Side-chain changes in a minibinder against a Cytophagales STAS domain-containing protein

The target, a STAS domain-containing protein from Cytophagales, had this sequence: MSTNALFQLDQNESYALIDWKGENLVQSNYEELENVVRLLFKKEYTNMILNISKVTELDGYGVSAIRKGTKICSNESGLFVVVSKEESVVERLDQAKIENLTILNTVREGVDAIYLNDLENDFGDGEGEEENEFGGESSDYGDDY

The starting design was a minibinder of 63 residues: SMFLKIRAKIQNYEARKMFNKLLIIYLIGKVSKALAKESSKKEAAKLAENIKTLKEIYERLSQ

Predicted structure:
Amino acid sequence: MSTNALFQLDQNESYALIDWKGENLVQSNYEELENVVRLLFKKEYTNMILNISKVTELDGYGVSAIRKGTKICSNESGLFVVVSKEESVVERLDQAKIENLTILNTVREGVDAIYLNDLENDFGDGEGEEENEFGGESSDYGDDY
Amino acid sequence: SMFLKIRAKIQNYEARKMFNKLLIIYLIGKVSKALAKESSKKEAAKLAENIKTLKEIYERLSQ
Repeated sequence: MSTNALFQLDQNESYALIDWKGENLVQSNYEELENVVRLLFKKEYTNMILNISKVTELDGYGVSAIRKGTKICSNESGLFVVVSKEESVVERLDQAKIENLTILNTVREGVDAIYLNDLENDFGDGEGEEENEFGGESSDYGDDY
Repeated sequence: SMFLKIRAKIQNYEARKMFNKLLIIYLIGKVSKALAKESSKKEAAKLAENIKTLKEIYERLSQ
């Protein structure tokens, strides 16, 4: 577990959690996010959760840092999860059209998403019996009622 | 895999929740099949733990 003034870092075998402490992710501090993401990638983490639940101000520099983290993780078939419920932050990230970005409401949801993705990757490599595509282009049409 | 492609297209929260439930059912099937064929006690325990975890996630999605 590592901590500095801008974030707390928690690591395990499955993912790294970057718990951002400040209320902004902007030009004056985005490089610290880029730096820790680069460090985590060097340590071979392919799954990261960036918890920015306390952030209310996100500028283009912060968005750029998130875009880079998303690309690093997706290139390795992992997830870069952003955790935020703040409408202005979520809308800003949606407007940025970041491919493969996962935005969730809670860290638990992020942990679950990473677990499912990792397990699918393992069995998608044929750890089961074969790499048959299952269900095809399935419809999300059905009711869960 | 097809699941990865479908996940990338889903933005609606309720649709994503349903997709994850279907993915869990699929994964339970795959892991259970692997468990039935596994002769190593260590590897069998890992597979059984995956099934337990999948059921826990399913329950959270079903709250």

The site centered on a helical stretch of the target where Y115, L116, L119 and F123 offered a hydrophobic surface, bordered by the charged R108, D112 and E120. The binder's second and third helices covered that surface, while its N-terminal end met target E120. All structures and binding effects described here were predicted by computation, and none was measured in a laboratory. Each variant was built on and compared with the best design so far, called the reference.

Let's talk about F3W+Q11H, which was predicted to help binding. In the binder's first helix, tryptophan lay against target E120 as phenylalanine had. In the following loop, Q11 had lacked a steady partner, and histidine just reached target D94. Elsewhere, binder Y13 settled against target E109, and binder K37 formed a salt bridge with target E133. Neither mutation could be credited alone, and both were carried into the new reference.

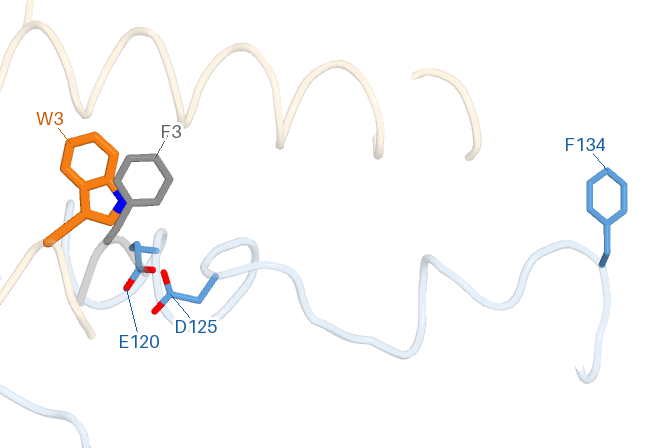
F3W beside target E120, D125 and F134, with the old side chain in gray, the new one in orange and target residues in blue. The close-ups each come from a single predicted structure, whose polar contacts are dashed; some don't hold up in repeat predictions, and the text doesn't count them.

Per the model, R7L probably left recognition of the target intact. The arginine, in the first helix, had only grazed target L79, A113 and L116, and leucine likewise grazed target T102 and A113. One marginal set of contacts apparently replaced another. The salt bridge from binder K37 to target E133 disappeared without evident cost, and the reference stayed.

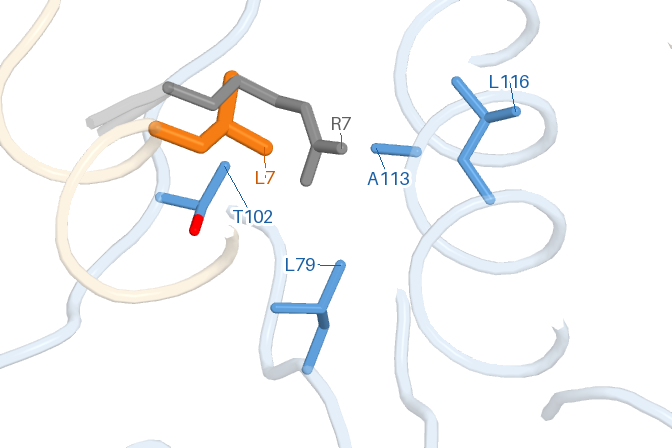
R7L among target L79, T102, A113 and L116.

Relative to the reference, Y13V+R16L seemed to leave predicted complex formation unaffected. In the second helix, Y13 had rested on target E109, while R16 had touched target L104, hydrogen-bonded to N105 and paired with E109. The binder shifted, placing valine on target I103 and leucine on target T102. Binder K17 took over the salt bridge to target E109, which may have offset the loss of arginine. The pair was not kept.

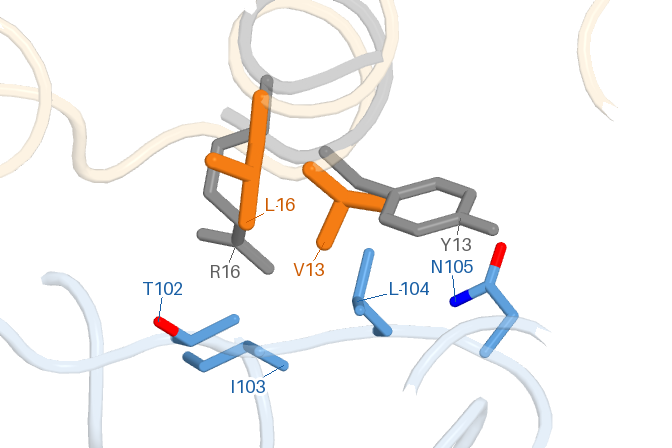
Y13V+R16L near target T102, I103, L104 and N105, with the old binder laid onto the new pose.

Next consider T53I, which did not change predicted binding. Threonine and isoleucine both branch at the beta carbon, and both leaned on target Y115 from the third helix, so the hydroxyl was probably dispensable there. The reference retained threonine.

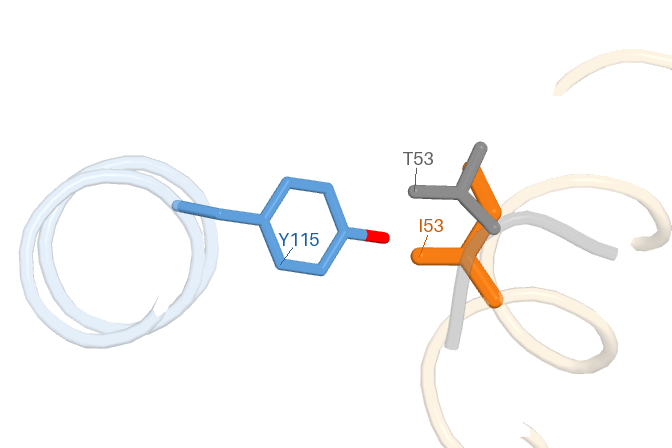
T53I beside target Y115.

According to the model, Y13T probably impaired recognition. The binder's tyrosine had lain against target E109, whereas threonine made a hydrogen bond to target N105. That bond may have been a poor trade for the broad aromatic surface. Valine, also small, had been tolerated here, but only alongside R16L and a shifted pose that might have compensated. Tyrosine stayed.

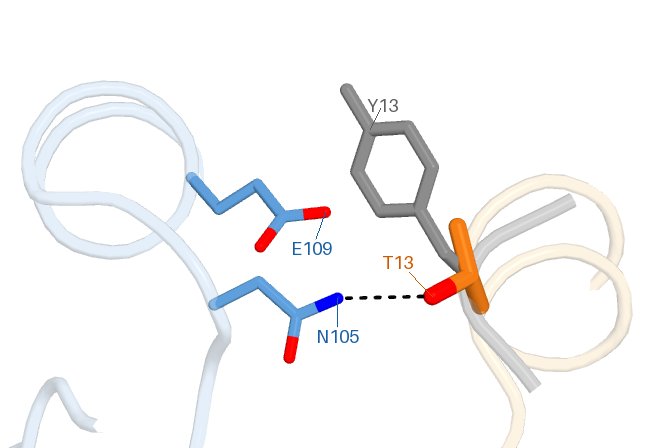
Y13T with target N105 and E109.

Against the reference, N50L+R60W appeared in the model to strongly disfavor complex formation. In the third helix, N50 had hydrogen-bonded to target Y115 and touched L119. Binder R60 had formed a salt bridge with target D112, despite lying against the similarly charged target R108. Neither replacement held a steady contact, and the binder adopted a different pose. The polar contacts probably helped position this helix, although the two losses could not be separated. The variant was discarded.

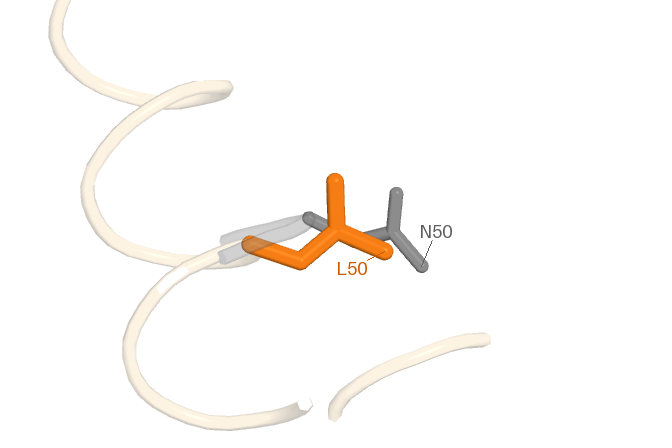
N50L with the old binder laid onto the new pose and no target residue near enough to be drawn.

Let's turn to L27S+A34K, which was predicted to hurt binding severely. From the second helix, L27 had spanned target L116, L119 and E120, but the small, polar serine scarcely reached E120. Lysine at binder position 34 still met target F123, as alanine had. The pose shifted, and binder S1 lost its hydrogen bond to target E120. Lost hydrophobic cover at position 27 was the likelier cause, though it was not tested alone. Neither mutation was kept.

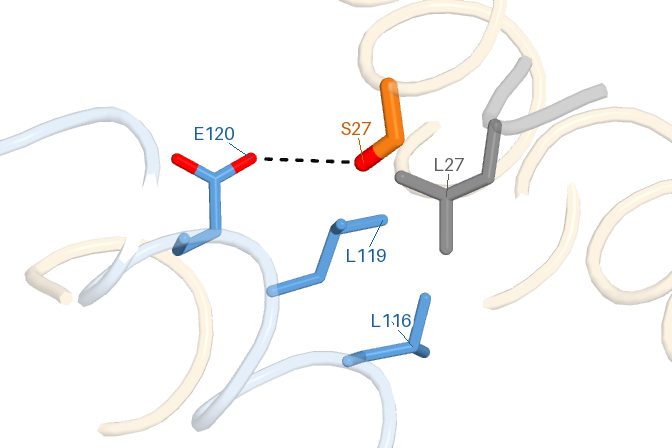
L27S facing target L116, L119 and E120.

Per the model, L4K probably enhanced recognition. Leucine in the first helix had touched target L79. Lysine instead lay along target S77, formed a salt bridge with E120 and hydrogen-bonded to N121. Nearby, binder R7 settled onto target L79 and N117, hydrogen-bonding to the latter. A long, positive side chain seemed to suit this polar, acidic edge, outweighing contacts lost elsewhere, such as binder V31 on target L119. L4K joined F3W+Q11H in the new reference.

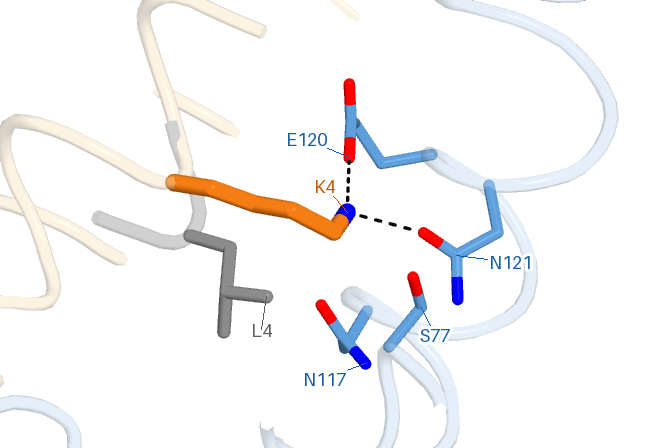
L4K near target S77, N117, E120 and N121, with the old binder laid onto the new pose.

Relative to this reference, W3N+H11Y seemed to leave modelled complex formation unchanged. Asparagine at binder position 3 only brushed target E120, while tyrosine at 11 lay against target D94 and K97, as histidine did in the reference. Binder S1 lost its hydrogen bond to target E120, but binder R7 gained a salt bridge to it, perhaps in compensation. Tryptophan was apparently not essential in this setting, but the reference stood.

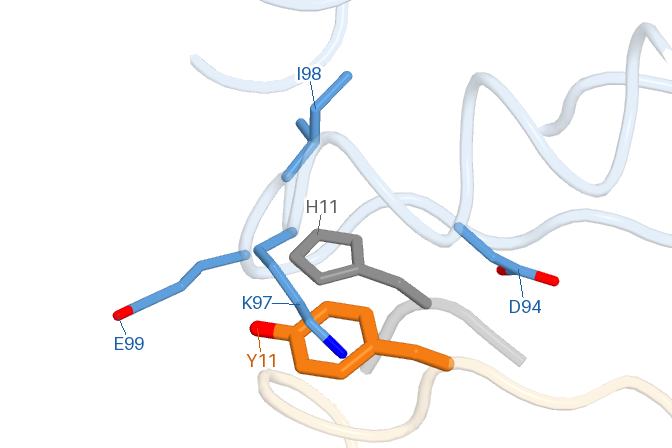
H11Y beside target D94, K97, I98 and E99.

Now take N20K, which greatly weakened predicted binding. The compact asparagine in the second helix had sat against target L116. Lysine gave up that contact and hardly reached target L104. The binder shifted, separating its W3, K4 and R7 from target E120, S77 and L79, respectively. A long, charged side chain probably fitted poorly against this hydrophobic surface, and asparagine was retained.

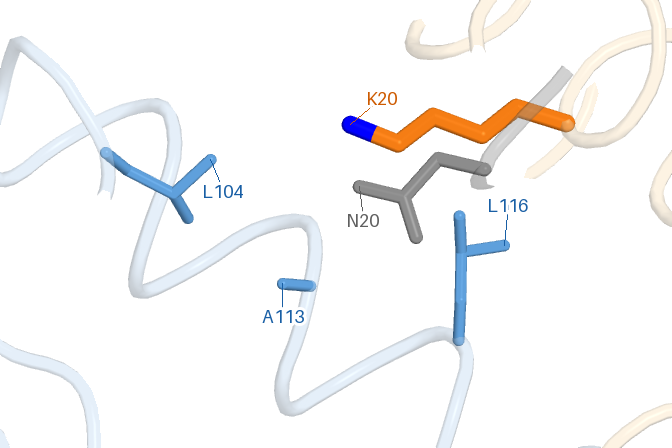
N20K with target L104, A113 and L116.

In the model, S1N+M18F probably preserved recognition. Asparagine at the binder's N-terminus hydrogen-bonded to target E120 just as serine had, and position 18 in the second helix had no lasting target contact with either side chain. The mutations were not carried forward.

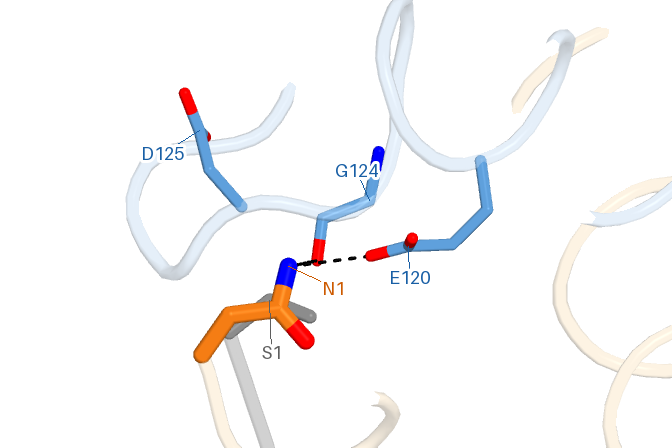
S1N near target E120, G124 and D125.

Compared with the reference, R16K+K30I was predicted to disfavor complex formation. Binder R16 had by now formed a salt bridge with target D94, lain on T102 and I103, and hydrogen-bonded to the I103 backbone. Lysine kept the charge but only skimmed that region. At binder position 30, isoleucine exchanged a hydrogen bond to the backbone of target G128 for contact with F123. Binder A8 also lost its backbone hydrogen bond with target N100, and binder H11 left target D94 and K97. Either mutation could have been responsible, and both were dropped.

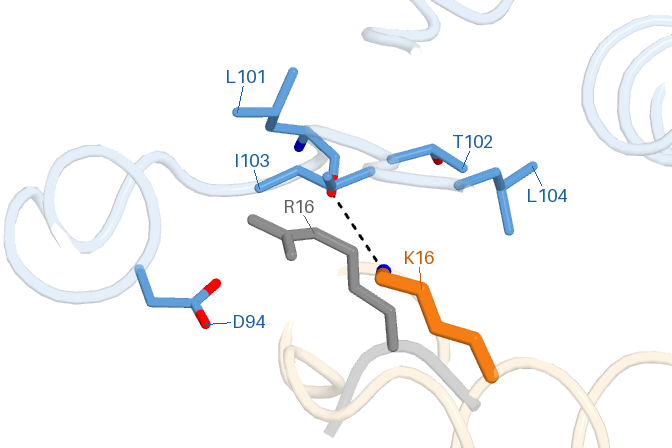
R16K among target D94, L101, T102, I103 and L104.

Let's look at W3Y+K4T, which was computed to hurt binding badly. Tyrosine maintained contact with target E120 and added N117. Threonine, however, lost lysine's salt bridge to target E120 and hydrogen bond to N121, and only grazed N100 and N117. The pose shifted, and binder A8 and H11 again lost their partners. Since position 3 had tolerated asparagine in another pair, K4T was the more plausible cause. The reference stayed.

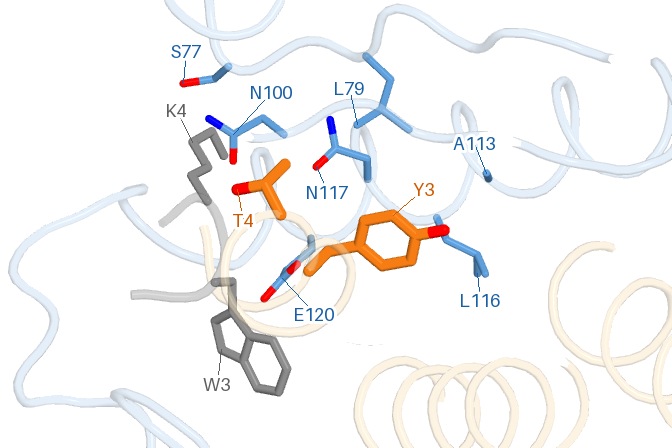
W3Y+K4T with target S77, L79, N100, A113, L116, N117 and E120.

Per the model, K37Y probably left recognition as it was. Neither side chain at this second-helix position held on to the target, consistent with the earlier hint that its bridge to target E133 mattered little. Lysine remained.

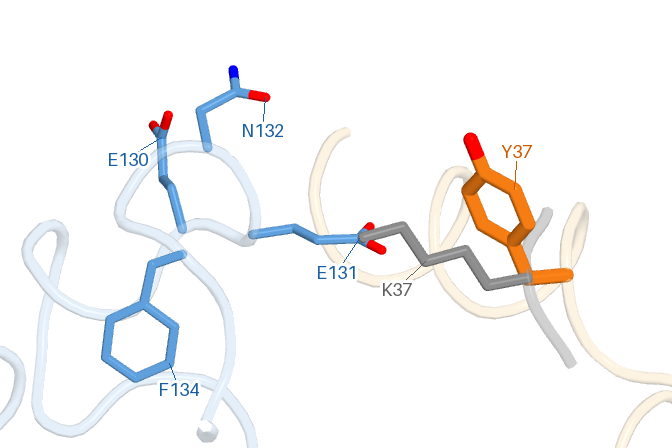
K37Y with target E130, E131, N132 and F134.

Relative to the reference, R16L+I24A seemed to make no difference to predicted complex formation. Leucine traded arginine's contacts with target D94, T102 and I103 for one with L104, and alanine barely reached target L116, which binder I24 had covered. Binder A8 also lost its bond to target N100. The contacts did not explain why these losses were tolerated. The pair was not adopted.

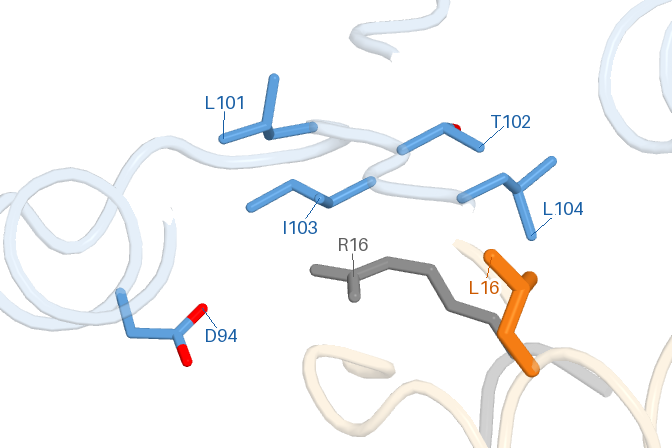
R16L beside target D94, L101, T102, I103 and L104.

Consider K4V+I57V, which was expected to hurt binding. Valine at binder position 4 could not reproduce lysine's polar bonds to target E120 and N121. In the third helix, I57 had nestled among target D112, Y115 and L116, whereas the shorter valine only brushed D112. The binder shifted, and its R16 moved to target L104, N105 and E109. Both shortened side chains may have contributed, and neither was kept.

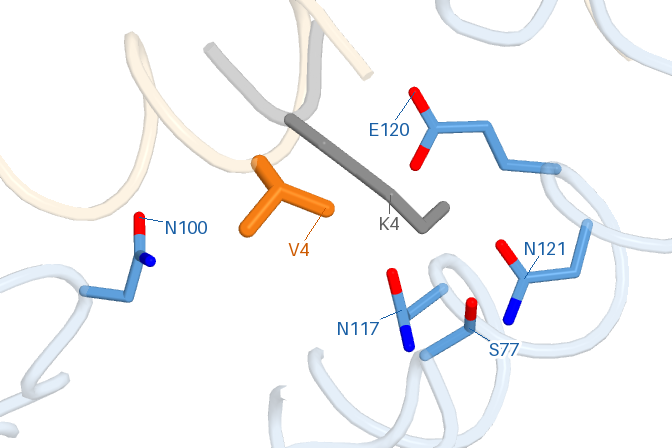
K4V near target S77, N100, N117, E120 and N121.

The best design overall was F3W+L4K+Q11H, which had a confidently predicted interface and ranked far above the start in modelled binding. Its sequence was: SMWKKIRAKIHNYEARKMFNKLLIIYLIGKVSKALAKESSKKEAAKLAENIKTLKEIYERLSQ

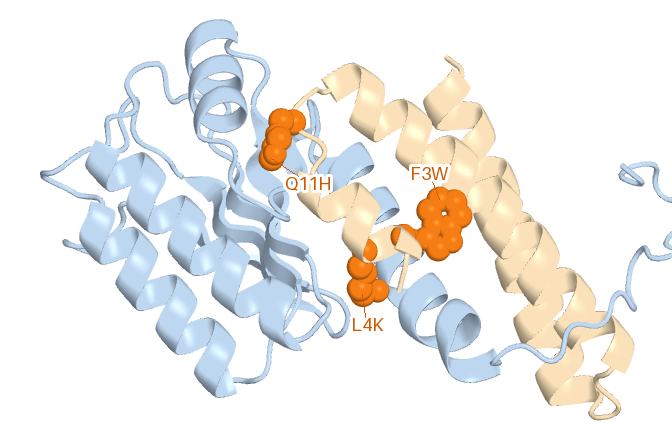
The whole final complex, with the target in pale blue, the binder in pale orange and the side chains of F3W+L4K+Q11H as orange spheres.

Taken together, the predictions favored a binder that covered target Y115, L116, L119 and F123 with aliphatic side chains, notably binder L27 and I57, supported by L23, V31 and L54. Beside this core they favored a compact asparagine at binder position 20, a hydrogen bond from N50 to target Y115, and a salt bridge from R60 to target D112. At the edges they preferred lysine at binder position 4, reaching target E120 and N121, and tyrosine over threonine at 13, against target E109. The evidence was cleanest for positions 4, 13 and 20, which were each mutated alone.

Binder positions 1, 7, 18, 37 and 53 tolerated the substitutions tried, as did 3, 11, 16 and 24 in certain pairs. The predictions argued against lysine at 20 and, from paired mutations, against short side chains at 4, shrinking 27 or 57, and replacing both 50 and 60 with hydrophobic residues.